Researcher: The site on this target centres on a phenylalanine with a tyrosine right beside it, both on a helix. What is the protein, and what are the two chains?

Modeller: The target is a WYL domain-containing protein from Bacillaceae, and the binder is an 89-residue minibinder made mostly of helices. Everything said here about binding is read from predicted complexes and the scores of their interfaces; nothing is measured.

Researcher: These are the sequences, each numbered from its first residue.
Target: MQAFAVVHPIIELDDCIIIEFLDETEPKDSRKYRLFLGKRTMQVSKLIVFRPTLESWQDITSMISPFYLASLRTKLLEQTADYMDKKDAIS
Starting binder: MTEEEERGFERLLELPPEEFNRVAEEAVEEVGLKEAVKEMLMGYQIRLAAAEDEEELEERKRRIREEVEEKLKDPELRRAFEALVRAAQ

Predicted structure:
């Protein structure tokens, strides 16, 4: 049972990779998240969530166990591969 | 959920983030958890961290409690829940 879902292909910048996703356990809450990975290390550097009331991003990295951040990275990368497969089939 | 388990779970949800992280890691180590249990605990932390204010935090805790009630039908998840409650004390 998957709680989080990738909504875009990965965003690749010069020094990092960003994976954007939603929390599907909150169906009326389209809260956006961004997971940042160092491009060379592929290690999580930051996790941020969009706060719609404040219209700003909040860094929540320190609130999440590093163990779980690594697990989140793995799951989201798997979904990113699936997302790209669907996009290739269309094009 | 018994009253004792409810109090333990409420205490767990009220821990500061660093203590919650420690408790979750201890429970993972103690019971040797399947991937699905790890994803559940990860989800807890992320969903609670995303709350903008006290009202939203309480709503997310309520939804998580309801999810736990359903998941406790699985013996492995129940064992993980019991480990979390023990670690929170």
């Amino acid at each position: 049972m998957q709680a989080f879902a990738v909504v875009h292909p990965i965003i690749e910048l010069d020094d990092c990779i960003i994976i954007e996703f939603l929390d599907e356990t909150e169906p009326k809450d389209s809260r956006k998240y961004r997971l940042f990975l160092g491009k060379r290390t592929m290690q999580v550097s930051k996790l941020i969530v969009f706060r719609p009331t404040l219209e700003s991003w909040q860094d929540i990295t320190s609130m999440i166990s590093p163990f779980y951040l690594a697990s989140l990275r793995t799951k989201l990368l798997e979904q990113t591969a699936d997302y790209m497969d669907k996009k290739d089939a269309i094009s | 959920m018994t009253e004792e388990e409810e109090r333990g779970f409420e205490r767990l949800l009220e821990l500061p983030p660093e203590e919650f992280n420690r408790v979750a890691e201890e429970a993972v180590e103690e019971v040797g958890l399947k991937e699905a249990v790890k994803e559940m605990l990860m989800g807890y932390q992320i969903r609670l961290a995303a709350a903008e204010d006290e009202e939203e935090l309480e709503e997310r805790k309520r939804r998580i409690r309801e999810e736990v009630e359903e998941k406790l039908k699985d013996p492995e998840l129940r064992r993980a829940f019991e480990a979390l409650v023990r670690a929170a004390q």

Modeller: The aromatic pair is target F67 and Y68. The same target helix carries S71, L72 and K75, and strands beside it supply F4, D23, R31 and Y33. In the starting model, binder helix 3 lies across much of this surface, with M42 and I46 on the nonpolar part, while helices 2 and 4 reach its edges.

Researcher: Take a mutant with four mutations: V to A at position 23, Q to M at 45, R to K at 47 and R to K at 60. Better binder, worse binder, or equivalent?

Modeller: Worse binder, by prediction. Q45 packs on target I64 and Y68 and hydrogen-bonds to the backbone of S65; M45 keeps only a faint touch on M63 and I64. K47 gives up R47's salt bridge with E26, though it gains a hydrogen bond to Q2. K60 pairs with E26 instead of D29, and position 23 has no steady contact. Losing the polar group at 45 plausibly hurts, but the four mutations are not separated. The parent sequence stays as it is.

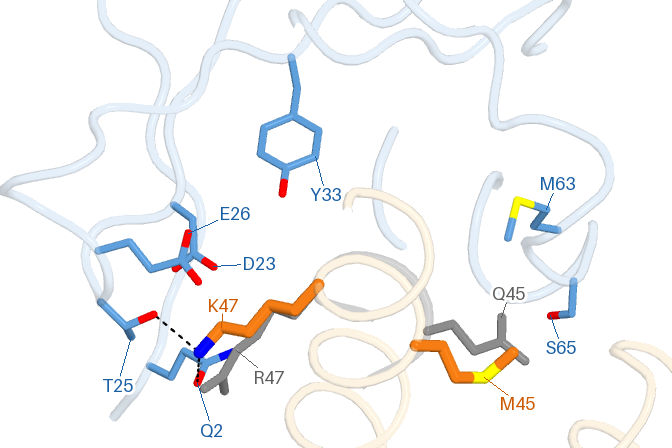
Binder mutations R47K and Q45M, with the old side chains in gray, the new ones in orange and target residues including D23, E26 and S65 in blue. Each close-up shows one of several predicted models, with close polar atoms joined by dashes; the text goes by what most predictions agree on, which may be fewer bonds.

Researcher: On that same parent sequence, what does K to V at position 38, on helix 3, do to the predicted affinity?

Modeller: No discernible effect on predicted affinity. K38 packs on target F67, and so does V38. The likely reason is that both side chains offer F67 some nonpolar surface, so the lysine's charge matters little here. The mutation is not carried forward.

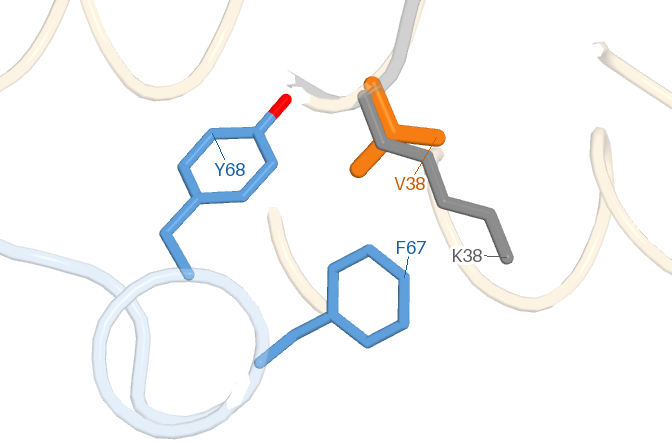
Binder mutation K38V beside target F67 and Y68.

Researcher: Next, L to I at position 41 together with A to Y at position 50, both on helix 3. Would this mutant be expected to bind more weakly than the parent sequence, or more strongly?

Modeller: Weaker, most likely, and by a wide margin in the predictions. In the parent sequence L41 packs on target Y68 and the small A50 sits against Y33. The mutant's modelled pose is too uncertain to read new contacts from. Tyrosine is far bulkier than alanine, so crowding at 50 is a fair suspicion, but the pair leaves the blame open. The parent sequence is unchanged.

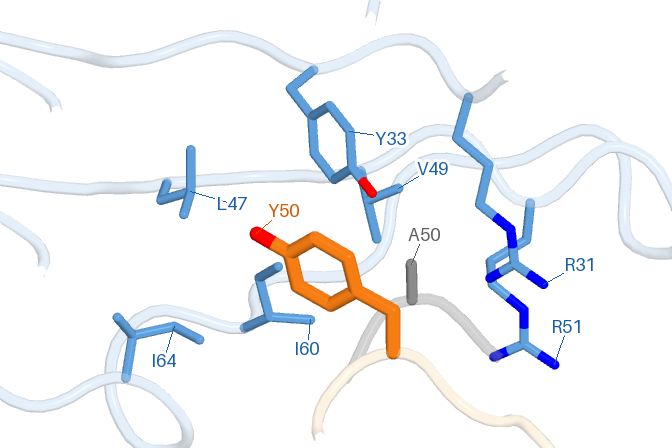
Binder mutation A50Y near target R31, Y33, V49 and R51.

Researcher: Now four at once: E to D at position 39, R to H at 47, A to M at 50 and E to D at 52. How does the predicted affinity respond?

Modeller: Predicted affinity decreases, and sharply. The parent sequence has E39 in a salt bridge with target K75, R47 bridging to E26, A50 against Y33, and E52 hydrogen-bonding to T53. Again the model gives no trustworthy placement, so what replaces these contacts is unknown. Methionine adds bulk at 50, which may contribute, but no single mutation can be held responsible. None is kept.

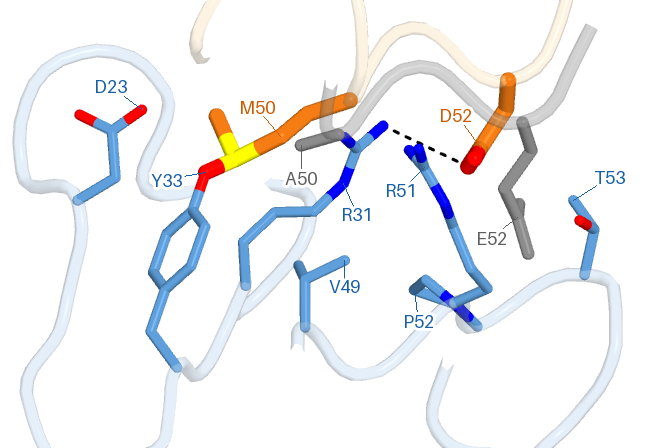
Binder mutations A50M and E52D near target Y33, R51, P52 and T53.

Researcher: A single mutation on helix 2, then: A to S at position 24. Better binder, worse binder, or equivalent?

Modeller: Equivalent, as far as the model can tell. A24 packs on target Y68, whereas S24 makes no steady contact. Both side chains are small, so there is probably little contact to lose. The parent sequence keeps its alanine.

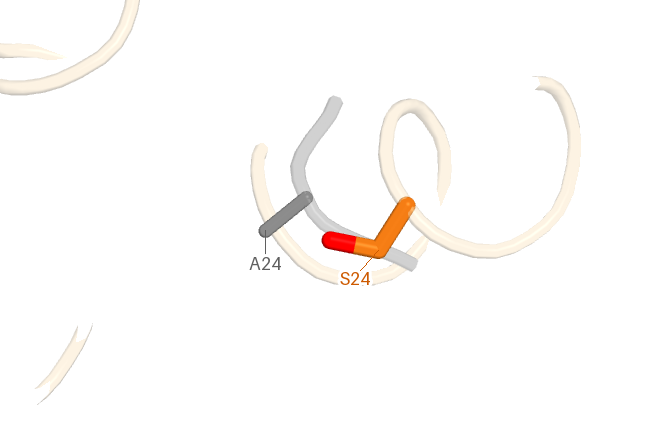
Binder mutation A24S, with the old binder laid onto the new pose and no target residue close enough to draw.

Researcher: Still from the starting design, E to K at position 39 with A to V at position 49. What is the effect on predicted affinity?

Modeller: Predicted affinity decreases. E39 holds target K75 by a salt bridge, and A49 packs on I60 and M63 while its backbone hydrogen-bonds to R51. The mutant's pose is not reliable enough to show what K39 and V49 do. Reversing the charge opposite K75 should be unfavorable, though V49 could also share the fault. Both mutations are dropped.

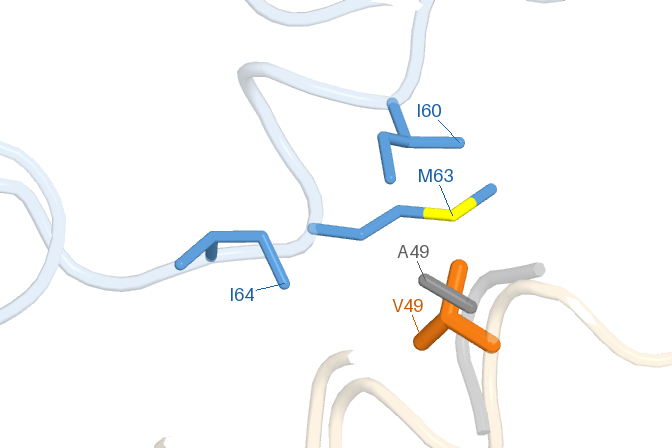
Binder mutation A49V near target I60, M63 and I64.

Researcher: Positions 38 and 39 together: K to Q at 38 and E to D at 39. Would the prediction put this mutant below the parent sequence or above it?

Modeller: Above it: a stronger binder, most likely. Q38 still packs on target F67 and adds a hydrogen bond to Y68. D39 keeps both the packing and the salt bridge with K75. Nearby, N21 now reaches F67, M42 reaches K75 and R47 reaches D23. The extra hydrogen bond is a plausible gain, but the two mutations are not tested apart. Both enter the parent sequence.

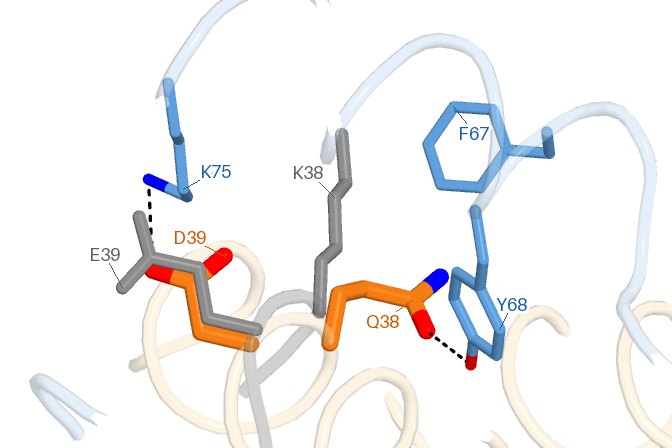
Binder mutations E39D and K38Q near target F67, Y68 and K75.

Researcher: With Q38 and D39 in place, try E to M at position 25 and L to M at position 41. Better, worse, or equivalent?

Modeller: Equivalent, on the predictions. Position 25 makes no steady contact before or after, and M41 packs on target Y68 just as L41 does. Around them, N21 gains a hydrogen bond to the backbone of F67, while M42 loses L72 and Q45 loses Y68. One nonpolar side chain for another at 41 plausibly changes little. Neither mutation is carried forward.

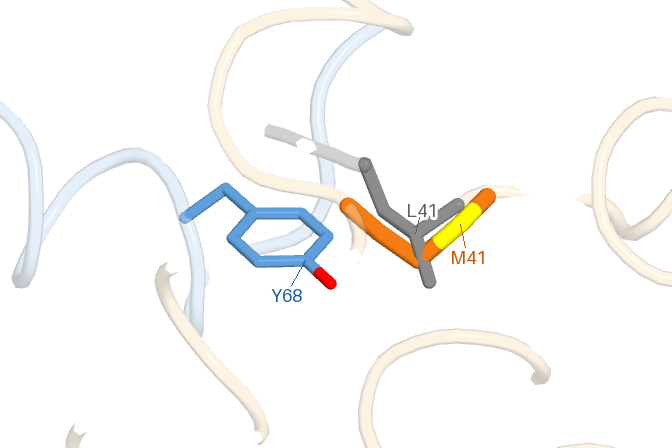
Binder mutation L41M against target Y68.

Researcher: Another set of four: F to Q at position 20, L to M at 41, R to I at 60 and K to L at 71. What happens to the predicted affinity?

Modeller: Predicted affinity increases. M41 keeps its packing on target Y68, Q20 only grazes Y68 as F20 does, and position 71 has no steady contact. The clearest change is on helix 4: R60 has a salt bridge with D29 but also sits near the like-charged R31, while I60 just grazes E26 and R31. Relief of that repulsion may outweigh the lost salt bridge, though the gain belongs to the set. All four mutations join the parent sequence.

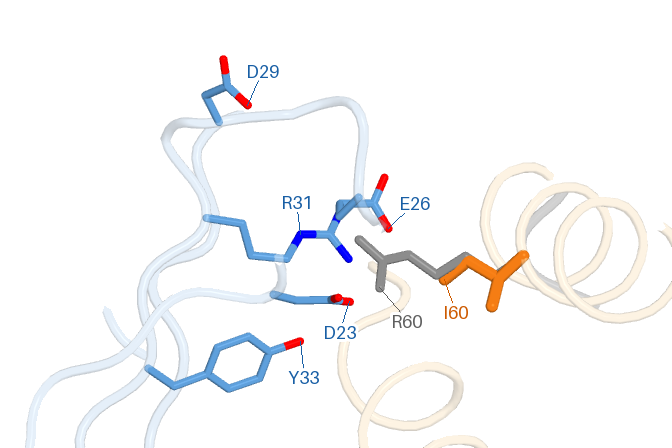
Binder mutation R60I near target E26, D29 and R31.

Researcher: On this new parent sequence, E to M at position 25 by itself. Would you expect weaker or stronger binding?

Modeller: Stronger, most likely, according to the model. The mutation stands alone, so the predicted gain is its own in this background. Yet neither E25 nor M25 holds a steady contact with the target, and no other contact changes. The contacts therefore don't explain the result. M25 is carried forward.

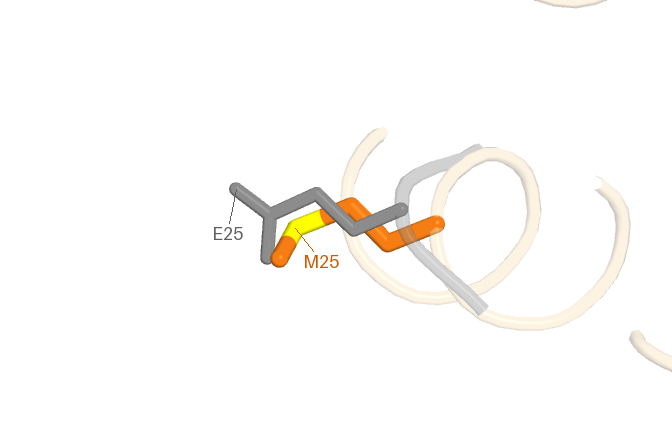
Binder mutation E25M, with no target residue close enough to draw.

Researcher: With M25 included, four more: Q to E at position 38, R to E at 47, A to G at 50 and E to L at 67. Better binder, worse binder, or equivalent?

Modeller: Worse binder, in the predictions. E38 still packs on target F67 and Y68 but loses the hydrogen bond to Y68. At 47, a salt bridge with D23 gives way to like charges facing each other, only partly offset by a new salt bridge with R31. G50 loses A50's packing on R31, Y33 and V49, and L67 packs on T25 as E67 does. The charge reversal at 47 is a likely problem, but the set doesn't isolate it. The parent sequence stands.

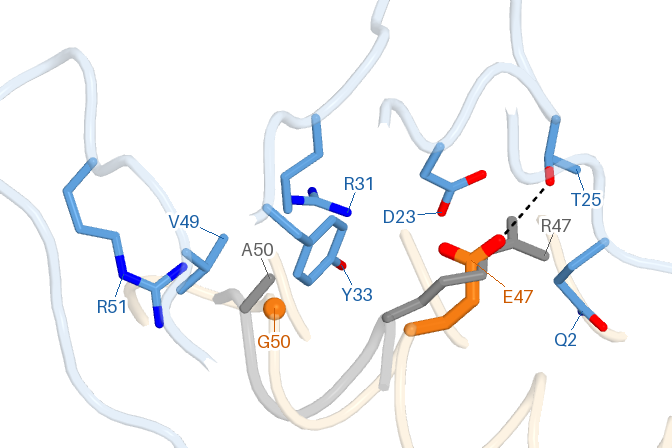
Binder mutations R47E and A50G near target D23, R31, Y33 and V49.

Researcher: D to N at position 39 with A to G at position 49: how does predicted affinity change?

Modeller: Predicted affinity decreases by a large amount. N39 has a hydrogen bond to target K75 where D39 has a salt bridge. G49 loses the packing on I60 and M63, although its backbone now hydrogen-bonds to R51. Lost charge pairing and lost nonpolar contact could both contribute, in unknown shares. Neither mutation is kept.

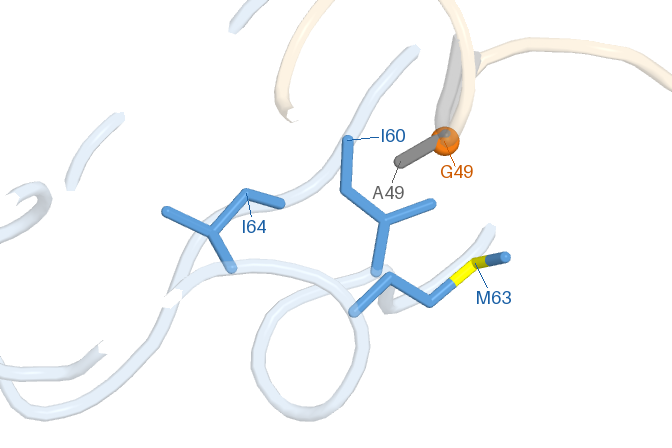
Binder mutation A49G near target I60, M63 and I64.

Researcher: On the same parent sequence, Q to D at position 38 and M to V at position 40. Weaker or stronger, by prediction?

Modeller: Weaker, most likely. D38 still packs on target Y68, but the packing on F67 and the hydrogen bond to Y68 are gone. V40 loses M40's slight touch on M1, and binder L77 loses M1 as well. A short, charged side chain is probably a poor cover for F67, though V40 is present too. Both are left out.

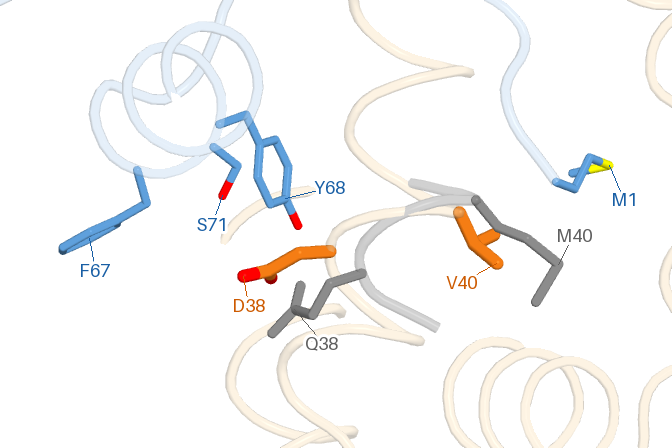
Binder mutations Q38D and M40V near target M1, F67, Y68 and S71.

Researcher: Two charge reversals, E to R at position 58 on helix 4 and E to R at position 82 on helix 5. Better, worse, or equivalent?

Modeller: Equivalent, by prediction. Neither position holds a steady contact with the target in either version, which fits the flat result. The parent sequence keeps both glutamates.

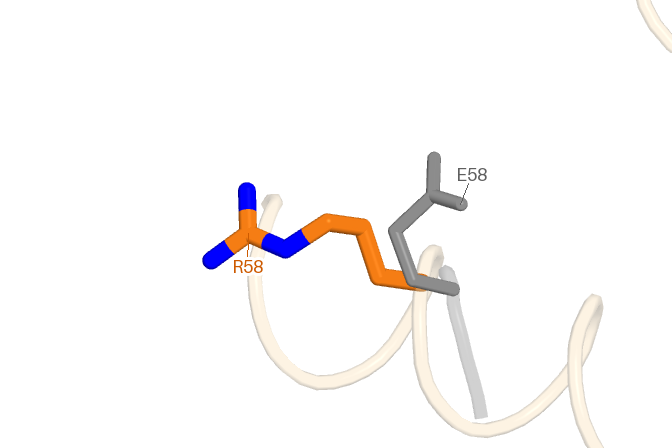
Binder mutation E58R, with no target residue close enough to draw.

Researcher: E to R at position 58 again, now paired with I to M at binder position 64. What is the effect on predicted affinity?

Modeller: Predicted affinity increases. Neither mutated residue steadily touches the target, so the gain isn't explained directly. Elsewhere, P17 picks up target I64, and N21 picks up S65 and P66; in exchange, Q38 loses Y68, M42 loses K75 and R47 loses T25. How the mutations would cause these shifts is unclear, and the pair is not separated. R58 and M64 both enter the parent sequence.

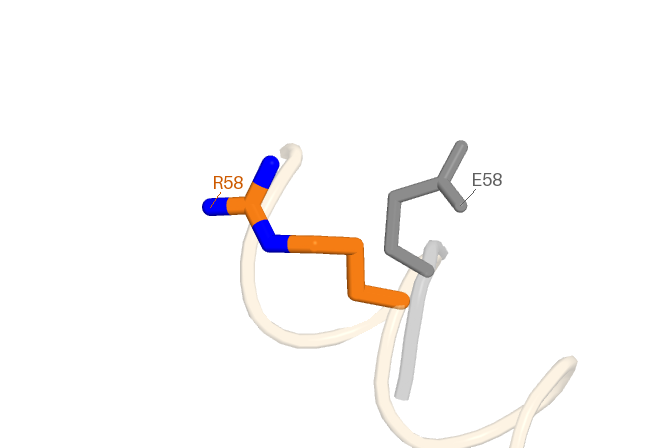
Binder mutation E58R, with the old binder laid onto the new pose and no target residue close enough to draw.

Researcher: From here, D to E at position 39 and M to L at position 41. Would this mutant be predicted weaker or stronger?

Modeller: Weaker, most likely, and by a large step. E39 keeps the salt bridge with target K75, but the backbone hydrogen bond from position 39 to Q2 disappears. L41 still packs on Y68. On helix 2, N21 loses P66 and the backbone of F67, and A24 loses F67. The longer acid may fit less well here, though the pair leaves that unproven. The parent sequence is unchanged.

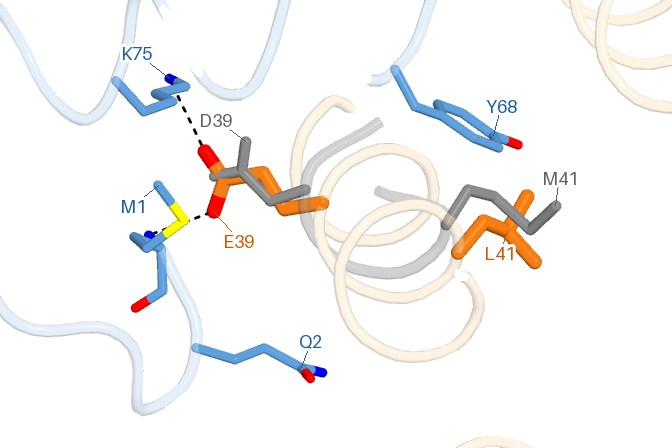
Binder mutations D39E and M41L near target Q2, Y68 and K75.

Researcher: One mutation on helix 3: M to F at position 40. Better binder, worse binder, or equivalent?

Modeller: Much worse binder, by prediction. M40 only grazes target Q2, and F40 has no steady contact, so little is lost at the position itself. The damage appears around it: Q38 loses its hydrogen bond to S71, A49 loses I64, and the backbone of A50 loses R51. A bulky, rigid ring may disturb how the helix settles. M40 stays.

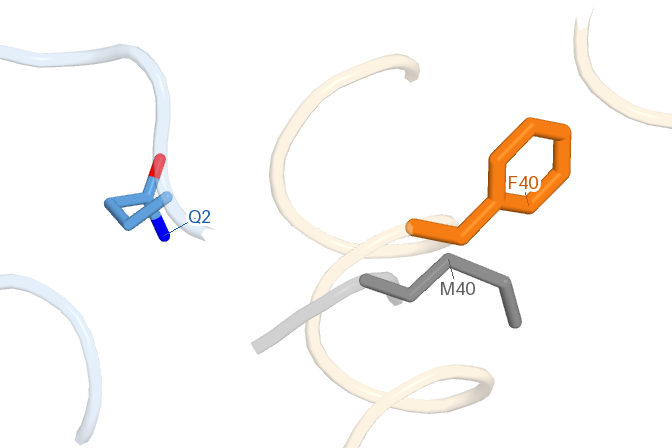
Binder mutation M40F near target Q2.

Researcher: Q to Y at position 38, alone: what does it do to predicted affinity?

Modeller: No discernible effect on predicted affinity. Y38 keeps the packing on target F67 but loses both the packing and the hydrogen bond to S71. A24 also loses Y68, and L33 loses F67. An aromatic ring suits F67, which may make up for the lost polar contact. The parent sequence keeps Q38.

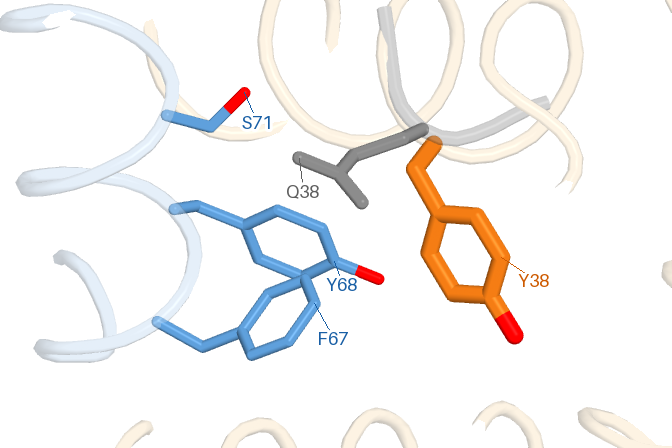
Binder mutation Q38Y near target F67, Y68 and S71.

Researcher: And D to E at position 39 with A to K at position 51, in the loop after helix 3. Weaker or stronger than the parent sequence?

Modeller: Weaker, most likely, and again by a wide margin in the model. D39's salt bridge with target K75 and its backbone hydrogen bond to Q2 shrink to grazing contacts. K51 shifts from the edge of R31 and R51 to a light touch on Q58. P17 loses I64, and N21 loses S65 and P66. Adding positive charge near two arginines is a plausible handicap, but E39 shares the mutant. Neither is kept.

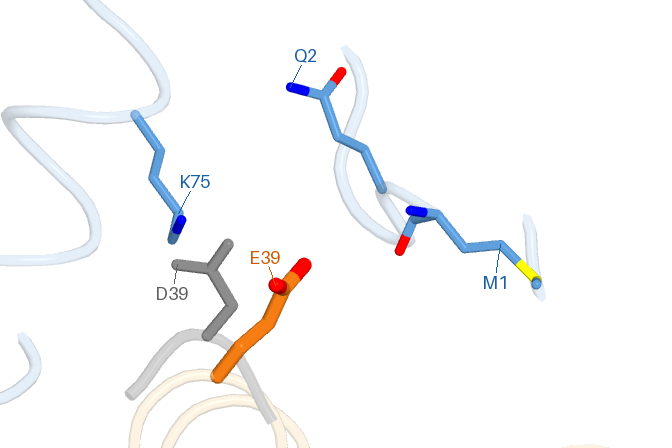
Binder mutation D39E near target M1, Q2 and K75.

Researcher: So which sequence stands as the overall best?

Modeller: The parent sequence that includes R58 and M64. It differs from the starting design by F20Q, E25M, K38Q, E39D, L41M, E58R, R60I, I64M and K71L, and is predicted to bind far better, with a confidently modelled interface. Whether it binds in reality is unknown.
Final binder: MTEEEERGFERLLELPPEEQNRVAMEAVEEVGLKEAVQDMMMGYQIRLAAAEDEEELREIKRRMREEVEELLKDPELRRAFEALVRAAQ

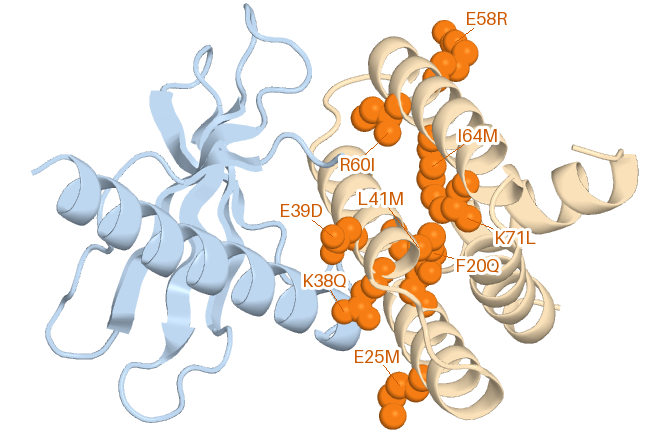
The whole final complex, with the target in pale blue, the binder in pale orange and the side chains that differ from the start as orange spheres.

Researcher: What does this target want from a binder, then?

Modeller: The predictions favor a mostly nonpolar helix 3 with a few well-placed polar and charged groups. M42 and I46 form the core, against target F4, Y33, Y68 and L72; neither is varied, so keeping them nonpolar is an inference from contacts. Position 41 wants a flexible nonpolar side chain on Y68, and both M and L make that contact.

Position 38 should cover F67: K, V, Q and Y all can, while D and E appear only in weaker mutants, always with other mutations. Position 39 wants a negative charge facing K75. Aspartate looks the best choice, since K, N and a return to E all come with losses, but never alone.

R47 suits the acidic patch of D23 and E26; K, H and E there all occur in weaker sets. Q45 is worth keeping for its polar reach, on the evidence of one mixed mutant. Alanine is the safest choice at 49 and 50, where both larger residues and glycine accompany losses. Phenylalanine at 40 is the clearest thing to avoid, because it is tested alone.

On helix 2, N21 and the small A24 support the F67 side, and serine at 24 is tolerated in the starting design. Finally, not every predicted gain comes from contact: M25 helps by itself in the later background without touching the target, for reasons the model leaves open.